# Editing a nanobody against a response regulatory domain-containing protein

The target is a response regulatory domain-containing protein from Alphaproteobacteria: MAASQKILLVEDEYLIRMLLEDMLDDLGYSVVGAAGSVSEASKLASSTECDVAILDVNLDGQEVFPVADILASRGLPFVFVTGYGGAGLPEQYRSRPTLQKPFQLDELSKTLDAILTQ

The starting nanobody, numbered sequentially along its chain, is: QLQLQESGPGLVKPSETLSLTCTVSGGSVTSLGYGWGWIRQPPGKGLEWIGHIYYGVLIAYEPSLENRVTISVDTSKNQFSLKLSSVTAADTAVYYCARGRRPYEFDHRGQGTLVTVSS

Structure prediction before any mutation:
Amino acid sequence: MAASQKILLVEDEYLIRMLLEDMLDDLGYSVVGAAGSVSEASKLASSTECDVAILDVNLDGQEVFPVADILASRGLPFVFVTGYGGAGLPEQYRSRPTLQKPFQLDELSKTLDAILTQ
Amino acid sequence: QLQLQESGPGLVKPSETLSLTCTVSGGSVTSLGYGWGWIRQPPGKGLEWIGHIYYGVLIAYEPSLENRVTISVDTSKNQFSLKLSSVTAADTAVYYCARGRRPYEFDHRGQGTLVTVSS
Repeated sequence: MAASQKILLVEDEYLIRMLLEDMLDDLGYSVVGAAGSVSEASKLASSTECDVAILDVNLDGQEVFPVADILASRGLPFVFVTGYGGAGLPEQYRSRPTLQKPFQLDELSKTLDAILTQ
Repeated sequence: QLQLQESGPGLVKPSETLSLTCTVSGGSVTSLGYGWGWIRQPPGKGLEWIGHIYYGVLIAYEPSLENRVTISVDTSKNQFSLKLSSVTAADTAVYYCARGRRPYEFDHRGQGTLVTVSS
């Protein structure tokens, strides 16, 4: 079995973050960093060695895009998670993978696999 | 005093869609951090997890069923539902709706309803 792919997870709701960590672990991924705020996530995005990041667009009323900017500058891939009926992404991120909540766990797994096999 | 009550037809013809509703009282289907789901017990077998939904966040289904199953929430009625398409006799079971805080764990469930798939 290949080494587990490393995930940086950004999600502001603590219970949802714990849920996603458990599910990602069950799917065979390794969550190597998790953050609930733009400030914390920006620190992790600047230094964490990860293979892909999962970015909830709305972090307690702030948008995740400063974190995405950091990851993009490092050439690290990421997928956005957006709320039902959410606004479009900024132009520079319009082509990035996105999942609309509520998303199927299978959709997340397939999206991550697609990103990680490039 | 959370209560879950299954409702729906007890008899479904092969190839049709099994449809059940769970009415929730003493709690809200939109409560953060709770999953609302379905499990079943075929005759003479153990409990089988079907799936559950964390409102506004994610849905998870048993992989062998994912192409036939839909779980959804009706917030105005405080209900969640199961639709299982293209049923066969193998889908005959007692179906339970349930709530849990963590994946694969349930802290409350309904009394169950028998659904028979038969001509």

All structures and outcomes here come from modeling, so each statement about binding is a prediction rather than a measurement.

## Trial 1: Y54K

The starting design is the first template, the best design so far on which edits are made. Y54K replaces a CDR2 tyrosine that rests against target L19 and M23. Predicted binding is far weaker, and no reliable pose emerges. A charged lysine probably suits this hydrophobic helix surface poorly.

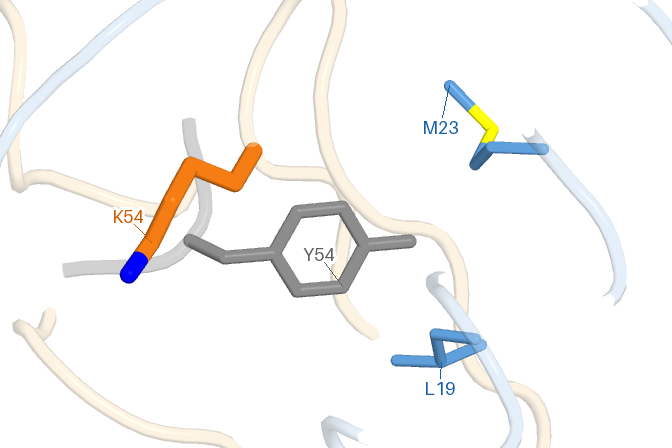
Y54K beside target L19 and M23, with the old side chain gray, the new one orange and target residues blue. Throughout, dashed lines are the polar contacts of just the one model drawn; the text goes by what most predictions agree on, which may be fewer bonds.

## Trial 2: L32D/G56F

In CDR1, L32 contacts target E13 and I16, while CDR2's G56 grazes target K101 and P102. Predicted affinity is essentially unchanged, and the template stays. D32 puts a negative charge near target E13, and F56 reaches target Y84. Repulsion may cancel the added packing, or neither may matter much.

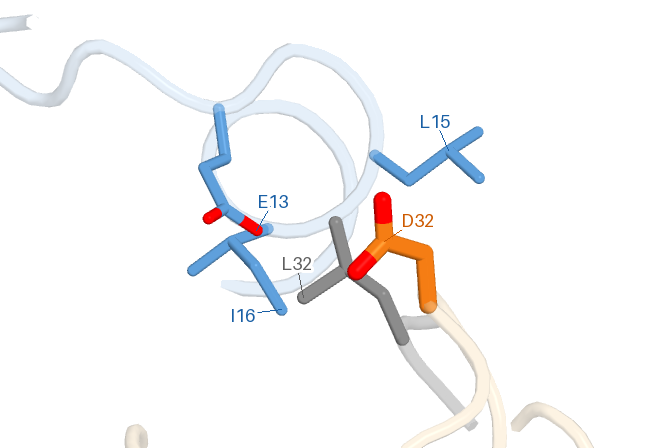
L32D near target E13, L15 and I16.

## Trial 3: V57L/L58M/Y104R

Binder V57 touches target I16 and forms a backbone hydrogen bond with target F103. L58 lies against target M23 and F103, and binder Y104 has no lasting contact. Predicted binding is stronger, and all three edits enter the template.

The old contacts persist, while L57 adds packing against target F103 and M58 reaches target L105. Fuller hydrophobic coverage is the likely reason, since R104 also lacks a steady partner, but no edit is tested alone.

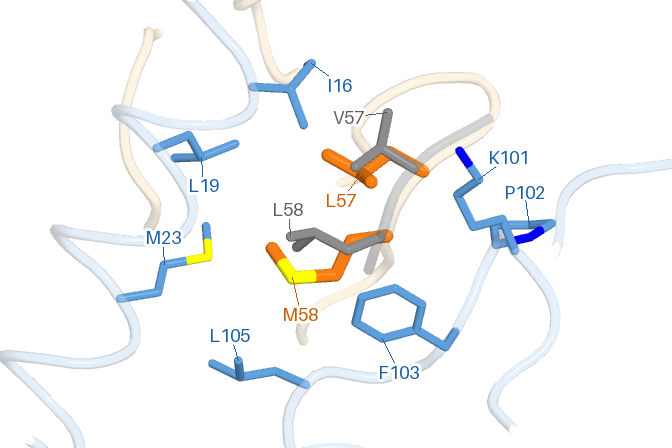
V57L and L58M with target I16, M23, F103 and L105.

## Trial 4: L32F/L57R/A60L

Binder L32 now only brushes target E13 and L15, L57 sits against target I16 and F103, and A60 meets target L105. Predicted affinity is much lower. The variant cannot be placed with confidence. Charge at hydrophobic position 57 is a plausible cause, as is crowding from the other edits.

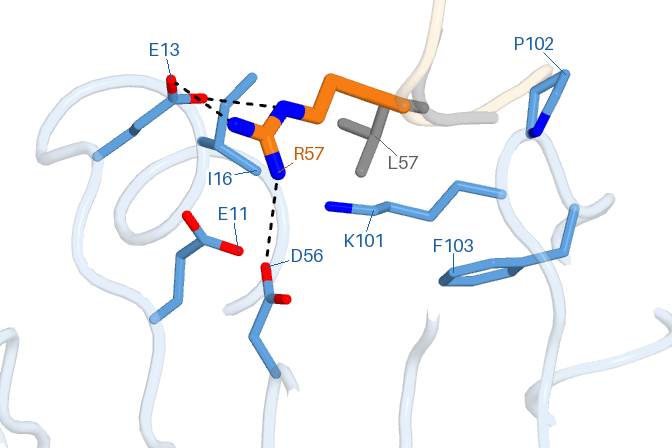
L57R among target E11, I16, K101 and F103.

## Trial 5: R101M/P103E

In CDR3, R101 skims target L15 and L19, and P103 rests on target M23. The pair gives far weaker predicted binding, with no dependable pose. Glutamate may be unwelcome beside methionine, though its effect cannot be separated from the loss of the arginine.

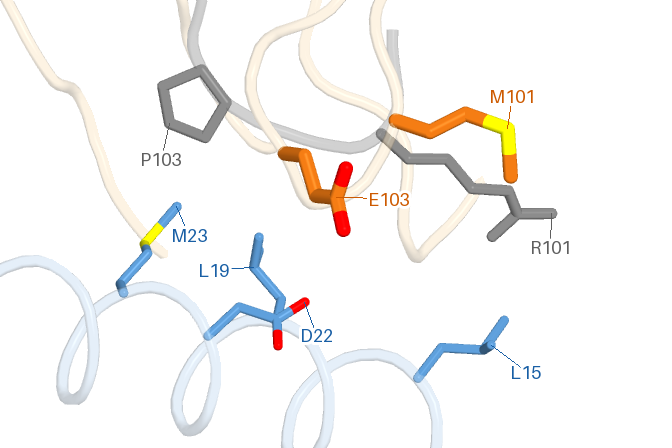
R101M and P103E, overlaid on the template's pose, near target L15, L19, D22 and M23.

## Trial 6: R101W

This edit changes only R101, with its faint contact to target L15 and L19. Predicted affinity is lower. W101 settles against target L15, but binder R102 loses its packing with target D22, suggesting that the bulky ring disturbs its neighbor.

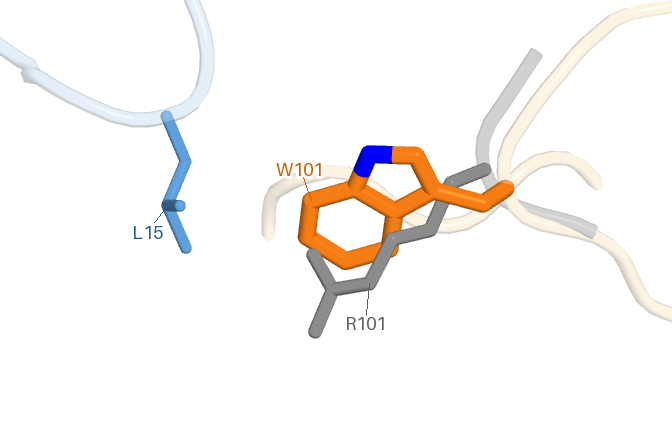
R101W beside target L15.

## Trial 7: L32T/I59P/R102A

Binder L32 lightly touches target E13 and L15. I59 forms backbone hydrogen bonds with target F103 and L105, and R102 makes salt bridges to target D22 and D26. Predicted binding is much weaker, and the pose is uncertain. Proline lacks a backbone amide hydrogen and alanine lacks charge, so either set of interactions could be disrupted.

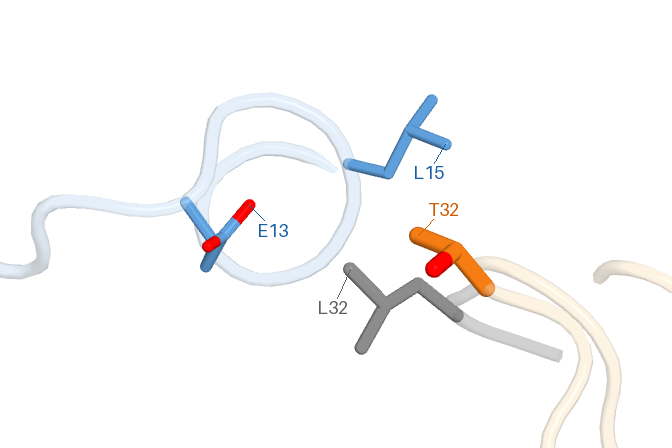
L32T, overlaid on the template's pose, near target E13 and L15.

## Trial 8: Y54W/A60L/R102G

Binder Y54 covers target L19 and M23, A60 touches target L105, and R102 pairs with target D22 and D26. The variant has lower predicted affinity. Without a trustworthy pose, crowding by the larger side chains and loss of the salt bridges remain only possible explanations.

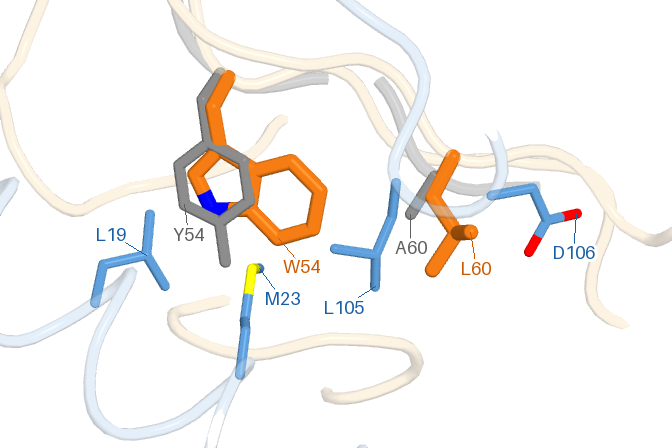
Y54W and A60L with target L19, M23, L105 and D106.

## Trial 9: P103M

Methionine replaces the CDR3 proline lying against target M23. Predicted binding stays about level, so the template keeps proline. M103 contacts target L105 instead, apparently an even exchange of hydrophobic partners.

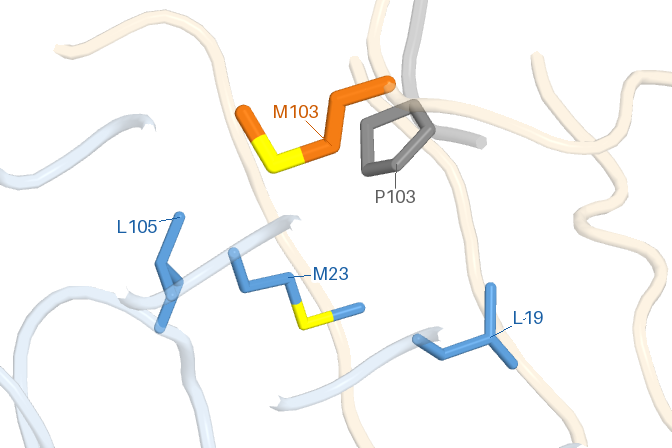
P103M near target L19, M23 and L105.

## Trial 10: M58L/P103R

Binder M58 spans target M23, F103 and L105, while P103 touches target M23. Predicted binding weakens. L58 no longer reaches target L105, and R103 contacts that leucine in place of target M23. Reduced packing, charge on a nonpolar patch, or both may be responsible.

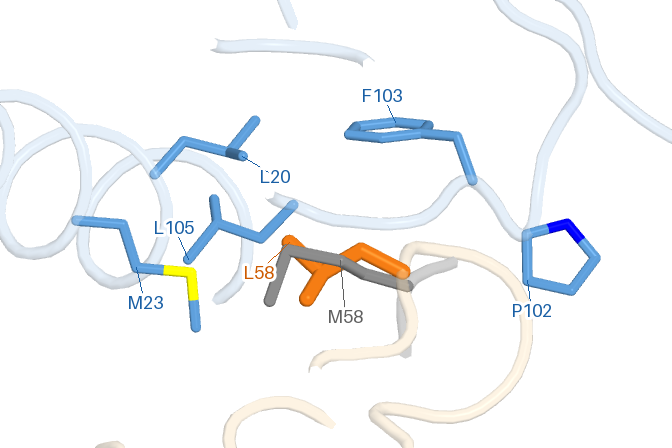
M58L with target M23, F103 and L105.

## Trial 11: R102K

Binder R102 lies along target D22 and forms salt bridges with it and target D26. With lysine, predicted affinity is higher, and R102K joins the template. K102 retains only the bridge to target D26. The contacts do not explain the gain, though the slimmer side chain may fit more easily.

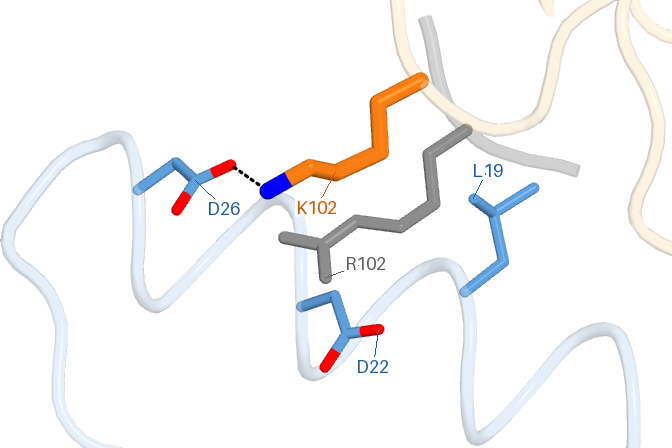
R102K beside target L19, D22 and D26.

## Trial 12: L57Y/M58W

Binder L57 contacts target I16 and F103, and M58 contacts target M23, F103 and L105. Predicted binding is stronger, and both edits are carried forward.

Y57 lies against target I16 and K101 and keeps the backbone bond to target F103. W58 holds methionine's contacts and extends to target L19 and L20. Nearby, binder Y54 shifts from target M23 to I16, and I59 gains target P102. The rings probably fill the space between the target's helix and loop more completely.

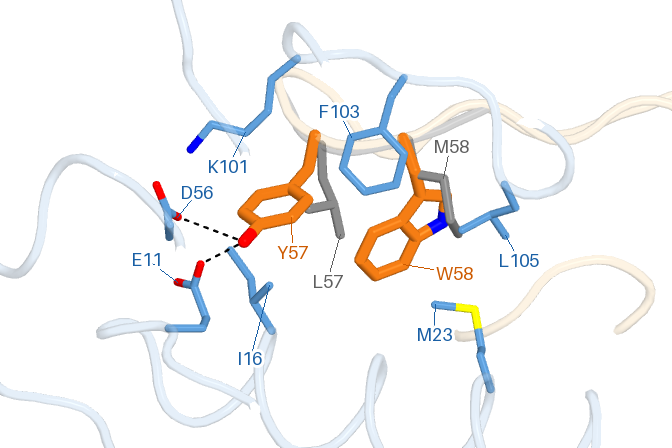
L57Y and M58W with target I16, M23, K101, F103 and L105.

## Trial 13: Y57F/W58L/P103F

Binder Y57 touches target I16 and K101, W58 covers the patch around target L20, and P103 now meets target M23 and L105. Predicted affinity drops.

F57 loses target K101 but gains L19, L20 and F103, while L58 gives up target L19 and L20. The binder's new F103 adds packing against target D26 and a backbone hydrogen bond to target D22, yet K102 loses its salt bridge. The new contacts seem not to repay the losses.

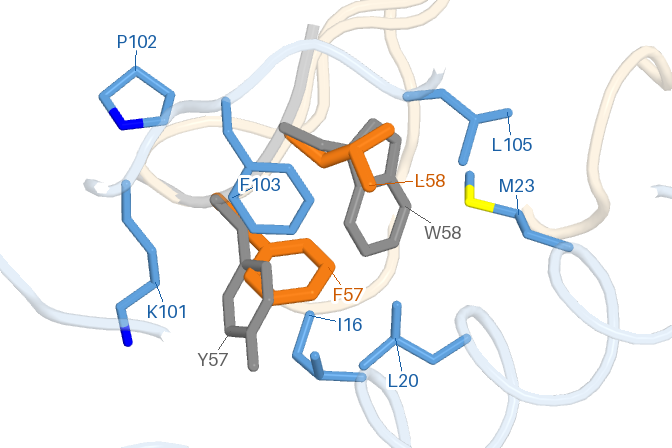
Y57F and W58L among target I16, L20, M23, K101 and F103.

## Trial 14: L32H/G56L/Y57W

Binder L32 contacts target E13, G56 grazes target K101 and P102, and Y57 rests on target I16 and K101. The result is weaker predicted binding. H32 hydrogen-bonds to target E13, L56 remains marginal, and W57 adds packing with target E11 and F103. These contacts offer no clear reason for the decline.

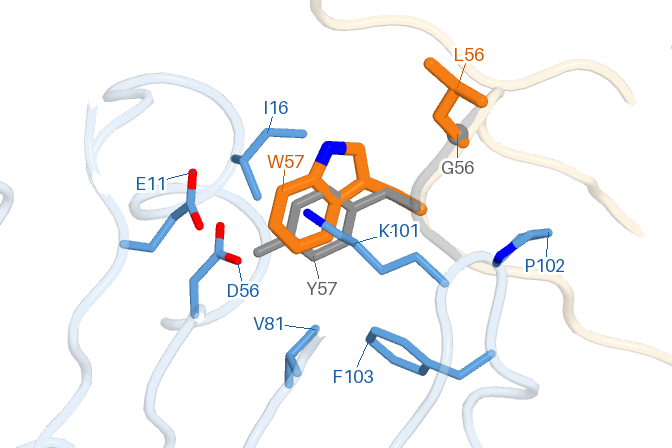
Y57W and G56L near target E11, I16, K101, P102 and F103.

## Trial 15: Y57V/W58M/I59T

Binder Y57 meets target I16 and K101, W58 stretches from target L19 and L20 to L105, and I59 touches target P102. Predicted affinity is far lower. The backbone hydrogen bonds survive, but the smaller side chains lose target K101, L20 and P102, respectively. A new salt bridge from binder R101 to target D22 apparently cannot replace that packing.

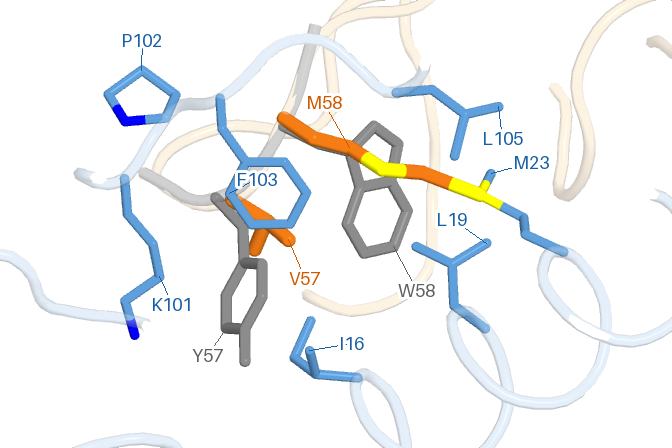
Y57V and W58M with target I16, L19, M23, K101 and F103.

## Trial 16: W58L

Only W58 changes, the residue contacting target L19, L20, M23, F103 and L105. Predicted binding weakens sharply. L58 misses target L19 and L20, and binder Y54 moves from target I16 back to M23. This isolates the value of tryptophan, whose broad ring likely fills space that leucine leaves open.

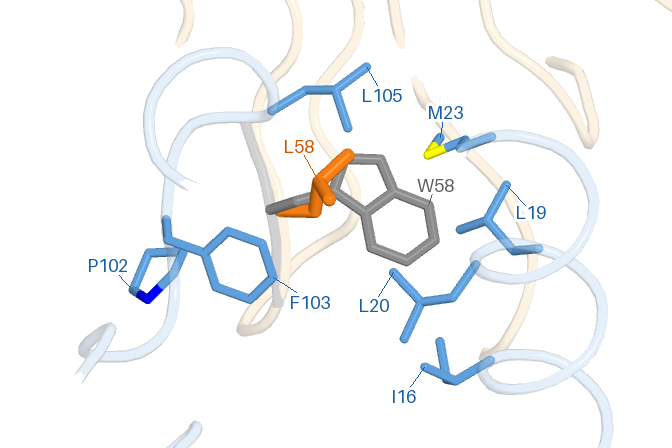
W58L among target L19, L20, M23, F103 and L105.

## Trial 17: Y54F/W58M/P103N

Binder Y54 lies on target I16 and L19, W58 fills the patch around target L20, and P103 touches target M23 and L105. Much lower predicted affinity follows. F54 trades target I16 for M23, M58 loses target L20, N103 loses target L105, and the K102 salt bridge disappears. Removing tryptophan probably contributes, given trial 16.

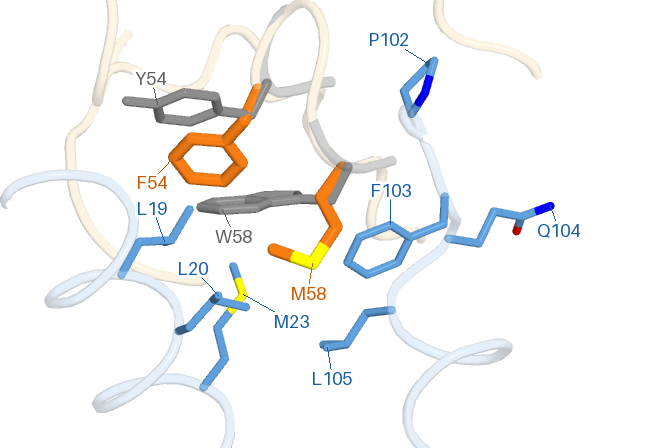
Y54F and W58M near target L19, L20, M23 and F103.

## Trial 18: G56N/R101E

Binder G56 makes only glancing contact with target K101 and P102, as R101 does with target L19. Predicted binding is weaker. Both replacements remain peripheral, so direct contacts give no explanation. Glutamate may be disfavored at longer range by the acidic target helix.

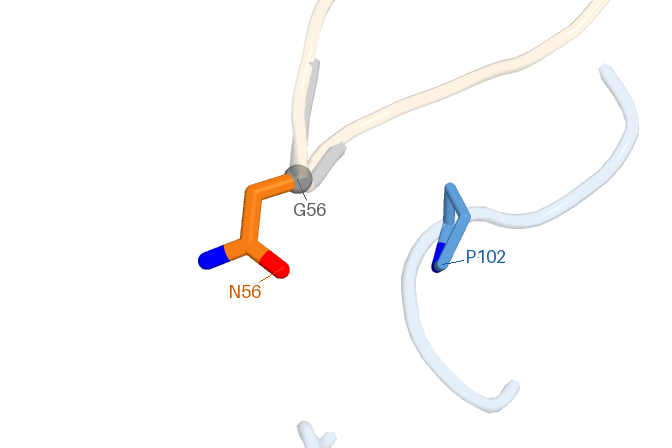
G56N beside target P102.

## Trial 19: K102R

Binder K102 now lies along target L19 and D22 and forms a salt bridge with target D26. Restoring arginine lowers predicted affinity. R102 pairs with target D22 and loses target L19 and D26. Because arginine also trailed lysine in trial 11, when it reached both aspartates, fit may matter more than added salt bridges.

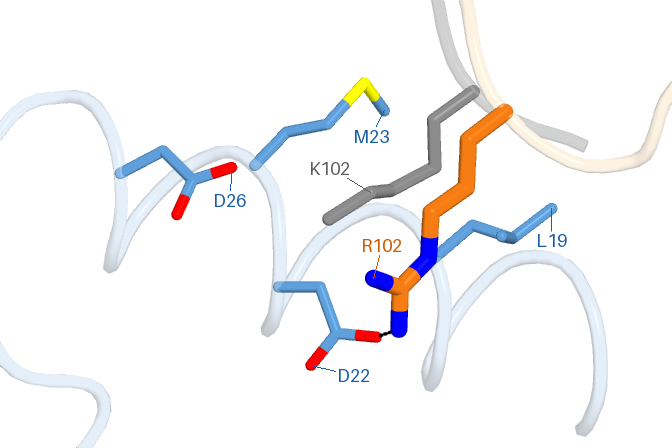
K102R with target L19, D22, M23 and D26.

## The final design: V57Y/L58W/R102K/Y104R

The best design is the template from trial 12: QLQLQESGPGLVKPSETLSLTCTVSGGSVTSLGYGWGWIRQPPGKGLEWIGHIYYGYWIAYEPSLENRVTISVDTSKNQFSLKLSSVTAADTAVYYCARGRKPREFDHRGQGTLVTVSS

Its predicted binding is far stronger than the starting nanobody's, and its interface is modeled with moderate confidence.

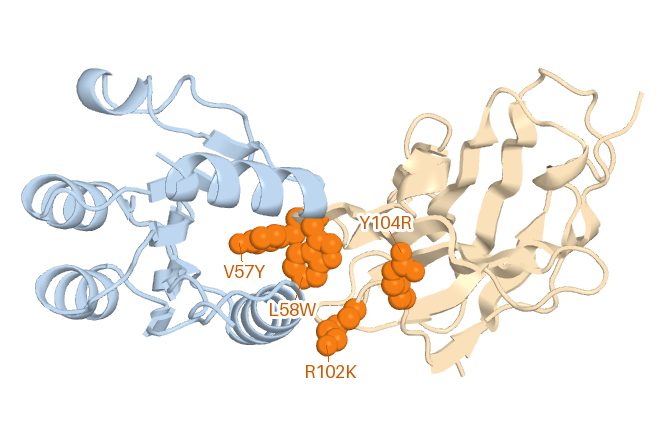
The final complex, with the target pale blue, the binder pale orange and side chains that differ from the start as orange spheres.

## What this target wants from a binder

The predictions favor a CDR2 that pairs its backbone with target F103 and L105, through binder positions 57 and 59, while covering the adjacent hydrophobic surface. Tryptophan at 58, reaching target L19 and L20, has the clearest support. Binder Y54, Y57 and I59 complete the packing, although 57 and 59 are only ever edited alongside other positions.

In CDR3, the predictions prefer lysine to arginine at 102, facing target D26. Nonpolar proline and methionine serve about equally at 103 where compared. Binder R104 is carried along without evidence of its own benefit.

The predictions argue against shrinking W58, placing lysine at 54 or placing tryptophan at 101. Combined edits also caution, less directly, against charge at 57 or 103, proline at 59, glutamate at 101 and losing the positive charge at 102.